Designing a minibinder against the polymerase V autoproteolytic subunit from Chitinophaga

The target is the error-prone DNA polymerase V autoproteolytic subunit from Chitinophaga, possibly a single domain of it.

Target sequence: MEALKWSEPNMTLPYFDTSIAAGLPSPAFDNEQETIDLSRIIPTDARNTFIVRVKGDSMSEAHIPDGCLAVVDRSIRPSTGDIIVGTLNGEFTIKRLVKAGRNWVLHPENPFHKPVMITDDADFQVWGIVTAVIVDMRK

Starting minibinder: YDEWFENPENYKLGYEDKEKWHDEQHQKRIDELKANPEISEETVEGYEEYKKVFMAGARENFDDAVS

Computed backbone of the complex, before any changes:
């Protein structure tokens, strides 16, 4: 059993524009395969990008279901409206970060979970911003 | 992020219309939650507190969401 240590992973995949509506071009050349480079969509720089497994359903209405992988970028400064991964009083959380006046709020995307107001005495740390989600449809 | 600007017709409305819209959206959500017996009273109270905080900071939230 030997690993191929000198080759880098190929992040380029065949791409087919199957969403053709009336009047839009389709792939006209079957012998010219259009491709997509996943590294341009999901950064692969391990210094700034990491993966977390989502646990719980508090973000399900934002299409971030329990058990999916969240792609997190720690180089992006958090802004209101961003979905963040972080810790609140030592517990990991994934929520939408909302600024309401002078207050920061961790807002779920599921009505069965309530928003959490960040108080001045809370130990709140943002680890990064969720930029993409990967859902394994066969599990 | 401000859902108000997801509707392009809202770009022509005034600031007071934006505040009224947010108040109505928060209250609509709260009323829907109250009508659902599976939603706990504690959860409803959380959304009521959120509305209160959000509306108190409404000018800053509206201004931030324009960008």
């Amino acid at each position: 059993m030997e690993a191929l240590k000198w080759s880098e992973p190929n992040m380029t995949l065949p791409y087919f524009d199957t969403s053709i509506a009336a009047g839009l071009p389709s792939p006209a050349f079957d012998n010219e395969q259009e491709t997509i480079d996943l590294s341009r969509i999901i950064p692969t720089d391990a210094r700034n990008t990491f993966i977390v497994r989502v646990k719980g359903d508090s973000m399900s209405e934002a299409h971030i279901p329990d058990g999916c992988l969240a792609v997190v970028d720690r180089s992006i400064r958090p802004s209101t409206g961003d979905i963040i991964v972080g810790t609140l009083n030592g517990e990991f959380t994934i929520k939408r970060l909302v600024k309401a006046g002078r207050n920061w709020v961790l807002h779920p995307e599921n009505p069965f979970h309530k928003p959490v107001m960040i108080t001045d005495d809370a130990d709140f740390q943002v680890w990064g911003i969720v930029t993409a989600v990967i859902v394994d449809m066969r599990k | 992020y401000d859902e108000w600007f997801e509707n392009p017709e809202n770009y022509k409305l005034g600031y007071e219309d934006k505040e009224k819209w947010h108040d109505e959206q928060h209250q609509k959500r709260i009323d829907e939650l109250k009508a659902n017996p599976e939603i706990s009273e504690e959860t409803v109270e959380g959304y009521e507190e959120y509305k209160k905080v959000f509306m108190a900071g409404a000018r800053e939230n509206f201004d931030d969401a324009v960008s």

Everything below is computed: the structures are predicted, and each verdict rests on how a structure prediction model scores the interface, not on a lab assay.

The first candidate carried two mutations to the starting design, glutamate 42 to lysine and phenylalanine 54 to tryptophan. Both residues sit on the binder's third helix. Glu42 formed a salt bridge with the target's Lys114, while Phe54 packed against the target's Ala100. The predicted effect was neutral, so the starting design stayed the baseline. Lys42 made only slight contact with Lys114, and Trp54 only grazed Val98 and Ala100 of the target. Binder Tyr1 also lost its backbone hydrogen bond to Thr80. Two positive charges facing each other should repel, yet any cost at 42 can't be separated from the effect of the tryptophan.

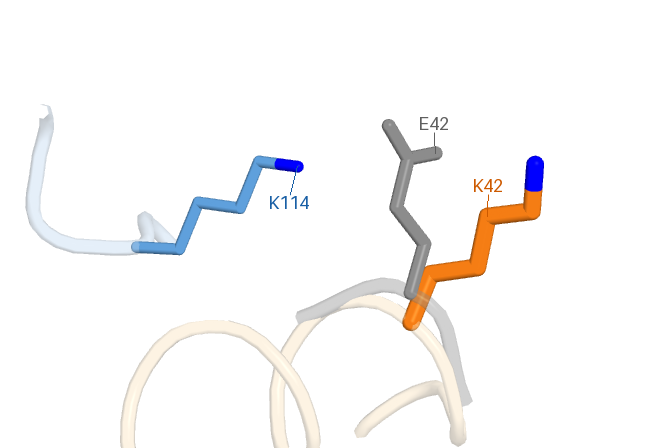
Glutamate 42 to lysine beside the target's Lys114, with the old side chain gray, the new one orange and the target blue. Dashes in these pictures mark polar contacts in a single prediction; the text counts only contacts that most of the models share.

Next came glutamate 38 to aspartate with glutamate 60 to leucine. Glu38, in the loop before the third helix, lay against the target's Phe112. Glu60, late in that helix, made light contact with the target's Gly101 and Arg102. The pair underperformed in silico, and the baseline was kept. Neither new side chain was placed with confidence. Aspartate is shorter than glutamate, which may have left less to cover Phe112, but the two mutations weren't tested apart.

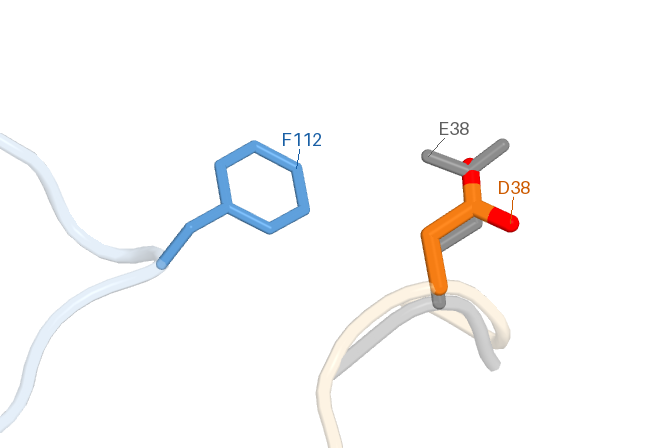
Glutamate 38 to aspartate, shown with the target's Phe112.

The third candidate had one mutation, glycine 46 to tryptophan. Gly46 is on the third helix, where it only brushed the target's Lys114, Pro115 and Met117. Predicted affinity was lower, and the baseline didn't change. The model couldn't settle on a position for Trp46. The likely reason is size: glycine has no side chain, and tryptophan has the largest of all.

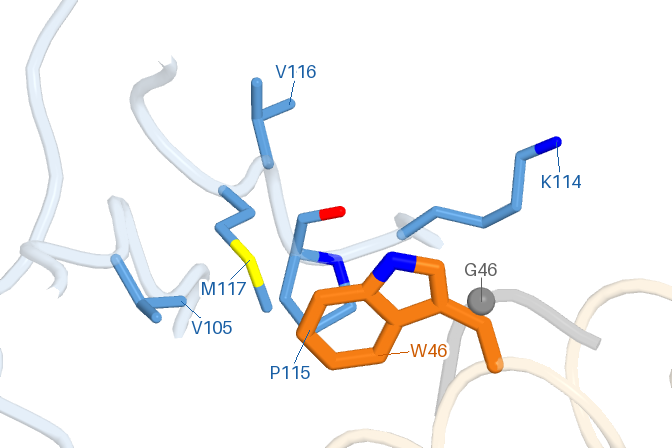
Glycine 46 to tryptophan, with the target's Val105, Lys114, Pro115, Val116 and Met117.

Aspartate 17 to glutamate followed, on the second helix, at a residue with no lasting contact to the target. The result was level with the baseline, which was retained. Glu17 didn't reach the target either, though the backbone hydrogen bond from binder Tyr1 to Thr80 was lost. Since the charge is the same and the site is away from the interface, a flat result is unsurprising.

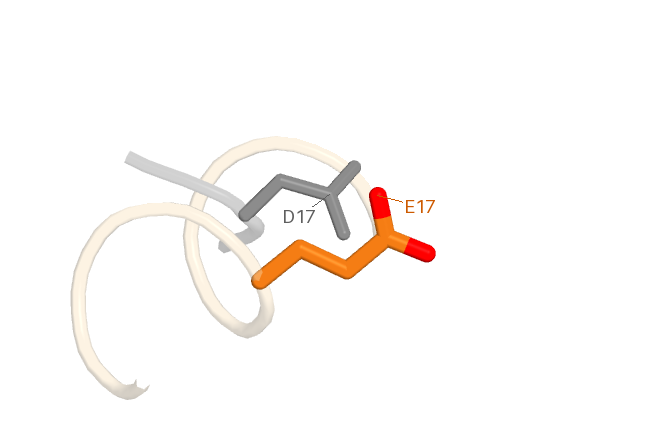
Aspartate 17 to glutamate, with no target residue close enough to be drawn.

Then tyrosine 47 became asparagine. This third-helix tyrosine packed against the target's Pro111, His113, Lys114 and Pro115, and its side chain hydrogen-bonded to the backbone of Asn110 and His113. The predicted effect was negative, leaving the baseline in place. Asn47 had no dependable pose. Asparagine is polar but much smaller and has no aromatic ring, so it probably couldn't replace that broad packing.

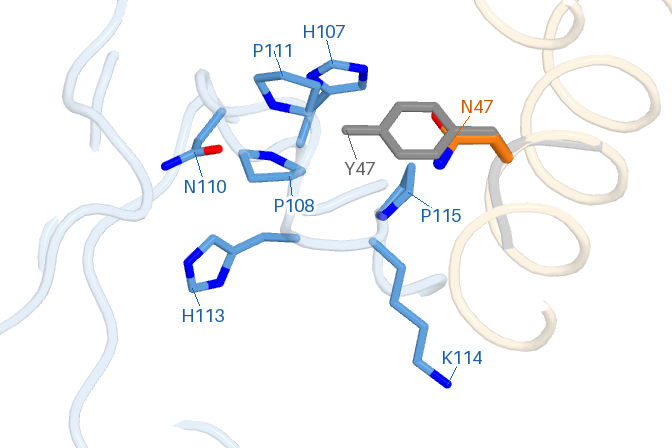
Tyrosine 47 to asparagine among the target's His107, Pro108, Asn110, Pro111, His113, Lys114 and Pro115.

Another pair joined valine 53 to methionine with phenylalanine 54 to tyrosine. On the third helix, Val53 packed against the target's Asn103 and Phe54 against its Ala100. This candidate fell below the baseline in silico and wasn't carried forward. Both new side chains were poorly defined in the model. The tyrosine adds a polar hydroxyl where a purely nonpolar ring had been, which may have hurt, but the methionine could equally be responsible.

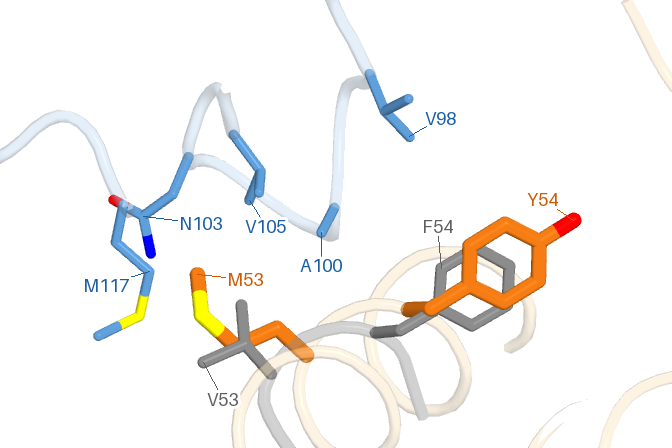
Valine 53 to methionine and phenylalanine 54 to tyrosine, with the target's Val98, Ala100, Asn103, Val105 and Met117.

The seventh candidate combined leucine 33 to glutamate, at the second helix, with isoleucine 39 to valine, in the loop after it. Leu33 covered the target's Pro111, and Ile39 covered its Phe112. The modelled interaction got weaker, so the baseline stood. Neither replacement was confidently positioned. A charged side chain is a poor match for proline's nonpolar surface, and valine offers less bulk than isoleucine; either could have contributed.

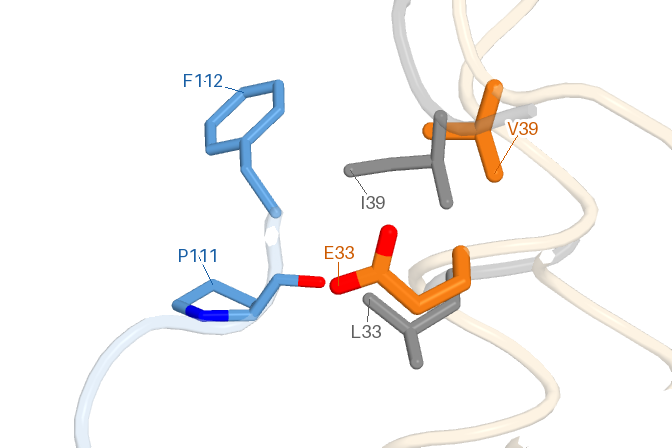
Leucine 33 to glutamate and isoleucine 39 to valine, laid onto the earlier design's pose, with the target's Pro111 and Phe112.

Position 39 changed again in the next candidate, this time isoleucine to methionine, together with leucine 13 to glycine. Ile39 still packed on the target's Phe112, while Leu13, in an early loop, had no steady contact with the target. Predicted affinity was higher, and this double mutant became the new baseline. Met39 packed on both Pro111 and Phe112, and Gly13 remained out of contact. Binder Tyr1 gained packing on Val98 and Glu42 on Lys114, while Leu33 and Glu38 lost theirs on Pro111 and Phe112, as did Tyr1 its backbone bond to Thr80. Methionine's long, nonpolar side chain plausibly helped, though glycine 13 may share the credit.

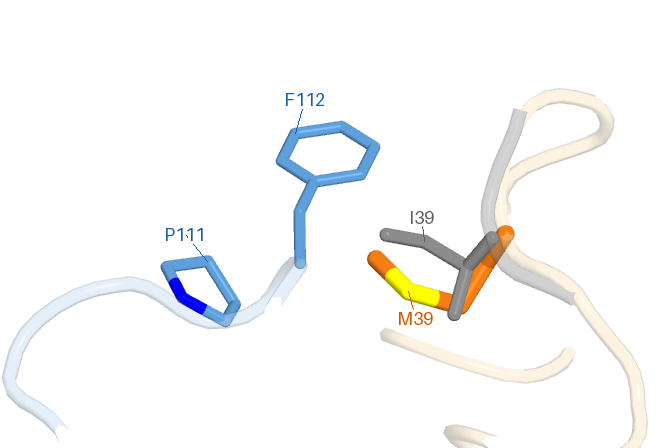
Isoleucine 39 to methionine, shown with the target's Pro111 and Phe112.

Glycine 46 to tryptophan was then tried on the new baseline, where Gly46 still just skimmed Lys114, Pro115 and Met117 of the target. It underperformed by a wide margin, and the baseline held. Once more Trp46 had no reliable placement, consistent with too much bulk at a close approach.

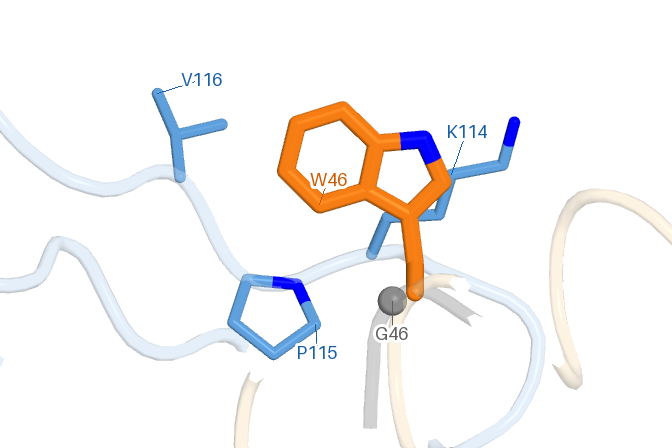
Glycine 46 to tryptophan on the updated baseline, with the target's Lys114, Pro115 and Val116.

Tyrosine 50 to leucine came next. Tyr50, on the third helix, packed against the target's Val105, His107, Pro115 and Met117. The predicted effect was strongly negative, and the mutation was dropped. Leu50 wasn't confidently placed. Leucine is nonpolar but smaller and not aromatic, so greasiness alone probably isn't enough here.

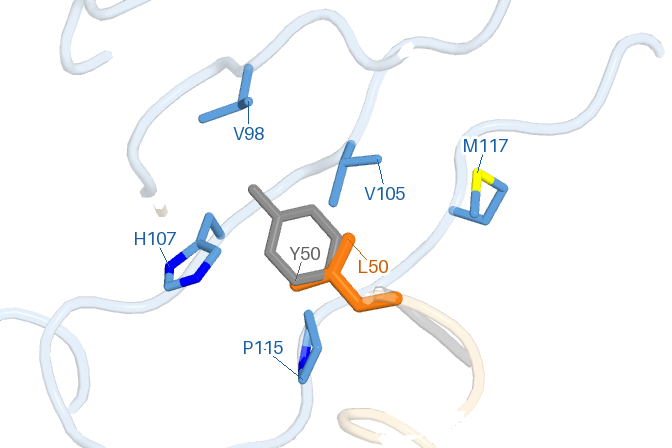
Tyrosine 50 to leucine, with the target's Val98, Val105, His107, Pro115 and Met117.

Another candidate paired methionine 39 to leucine with glycine 46 to glutamate. Met39 was packing on the target's Pro111 and Phe112, and Gly46 was in light contact with Lys114, Pro115 and Met117. Predicted affinity was far lower, so the baseline remained. The model was unsure of both new side chains. Glutamate's charge could have suited Lys114, but its added size may have outweighed that; the share due to leucine 39 is unknown.

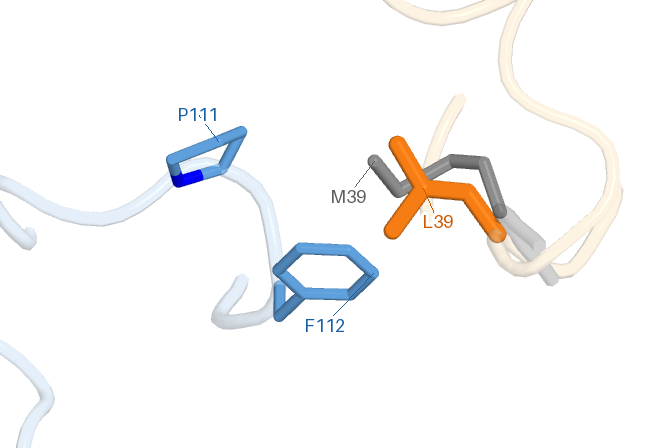
Methionine 39 to leucine, with the target's Pro111 and Phe112.

Threonine 43 to tryptophan was a single mutation on the third helix, where Thr43 packed against the target's Phe112. In silico, the candidate did far worse than the baseline, which was left as it was. Trp43 had no well-defined pose. Two aromatic residues can stack well, but the extra bulk probably didn't fit here.

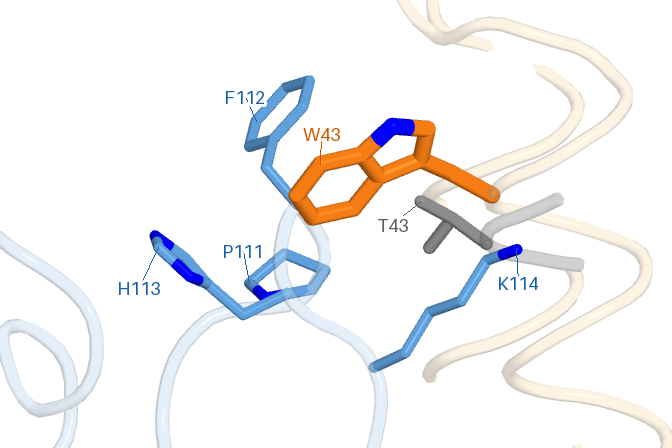
Threonine 43 to tryptophan, with the target's Pro111, Phe112, His113 and Lys114.

Glutamate 19 to lysine, on the second helix, reversed a charge at a residue that had no steady contact with the target. The predicted effect was positive and large, making this the new baseline. Lys19 didn't touch the target either. Elsewhere, binder Glu38 regained packing on Phe112, Phe54 gained Val98 and Glu60 gained Gly101, while Tyr1 lost Val98. The contacts don't show how a change at position 19 brought this about.

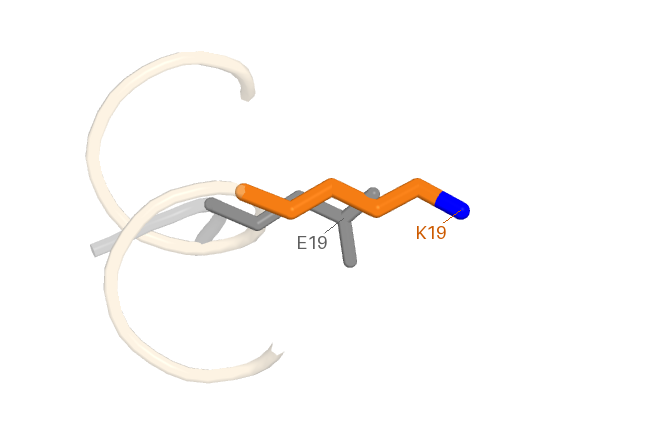
Glutamate 19 to lysine, with no target residue close enough to be drawn.

Tyrosine 1 to threonine tested the binder's first residue, which packed against the target's Gly81. The outcome was a tie, and the baseline was unchanged. Thr1 kept no steady contact, and binder Glu42 lost its packing on Lys114. Threonine is much smaller than tyrosine, which fits the lost contact; evidently that contact counted for little in the prediction.

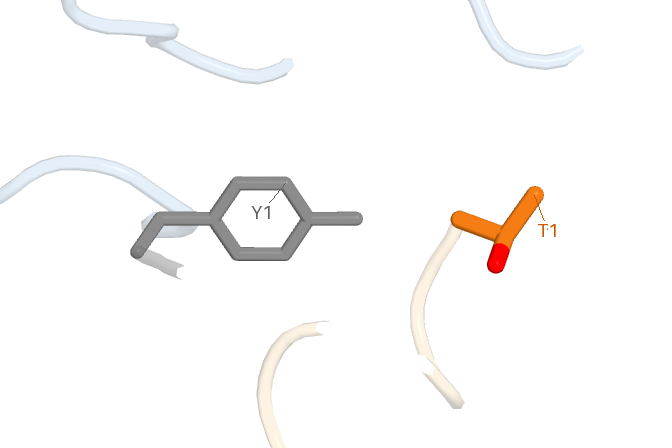
Tyrosine 1 to threonine, with the old binder laid onto the new pose and no target residue close enough to be drawn.

The same position then went from tyrosine to tryptophan, alongside glutamate 49 to glutamine on the third helix. Tyr1 packed on the target's Gly81, and Glu49 on its Met117. Predicted affinity was essentially unchanged, so neither mutation was kept. Trp1 reached Gly81, Arg96 and Val98, and Gln49 still packed on Met117. The larger ring explains the wider contact, but not why it brought no gain.

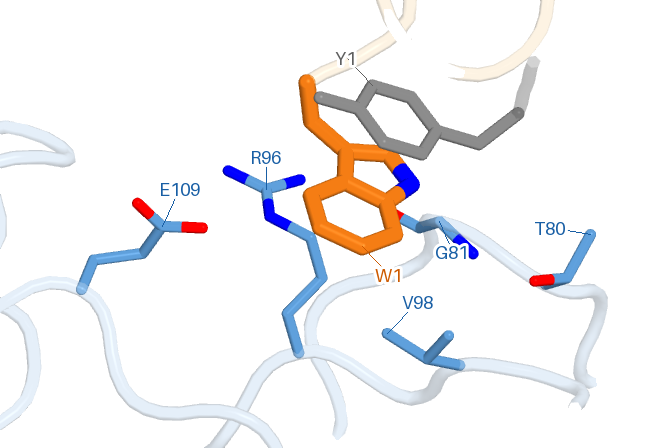
Tyrosine 1 to tryptophan, with the old binder laid onto the new pose and the target's Thr80, Gly81, Arg96, Val98 and Glu109.

The last candidate combined lysine 18 to tyrosine with glutamate 38 to glutamine. Lys18, on the second helix, had no steady contact with the target; Glu38 packed on Phe112. The pair outperformed the baseline in silico and replaced it. Tyr18 stayed off the target, and Gln38 packed on Phe112 as the glutamate had. Losing a charge beside an aromatic ring while keeping the length may have helped, but tyrosine 18 could also be behind the gain.

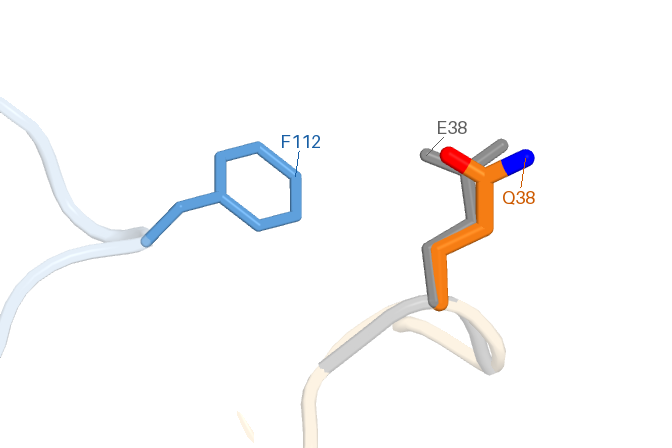
Glutamate 38 to glutamine, with the target's Phe112.

That last candidate is the best overall, predicted to be far better than the starting design. It carries leucine 13 to glycine, lysine 18 to tyrosine, glutamate 19 to lysine, glutamate 38 to glutamine and isoleucine 39 to methionine.

Final minibinder: YDEWFENPENYKGGYEDYKKWHDEQHQKRIDELKANPQMSEETVEGYEEYKKVFMAGARENFDDAVS

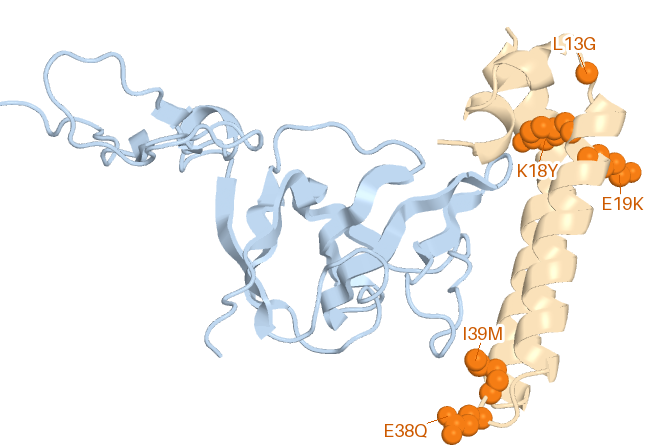
The whole final complex, with the target pale blue, the binder pale orange and the side chains that differ from the start as orange spheres.

For this target, the predictions favor a binder whose third helix keeps large aromatic side chains at 47 and 50, over the surface running from Val105 and His107 to Pro111 through Met117. Asparagine at 47 and leucine at 50 both lost out. They also favor leaving glycine at 46 and a small residue such as threonine at 43: tryptophan failed at both, twice at 46. At 39, a long, flexible nonpolar side chain like methionine looks best against Pro111 and Phe112, and at 38 an uncharged glutamine looks suitable, though both arrived with a second mutation. Position 1 tolerates change. Glu42 pairs with Lys114 in the final model, as does Asp64 with Lys99, and Asn61 hydrogen-bonds to the backbone of Lys99 and Gly101; these are sensible to keep, but 61 and 64 were never varied, and lysine at 42, tried alongside tryptophan 54, cost nothing overall. Finally, lysine 19 shows that a residue off the interface can matter greatly to the prediction, even when the contacts don't say why.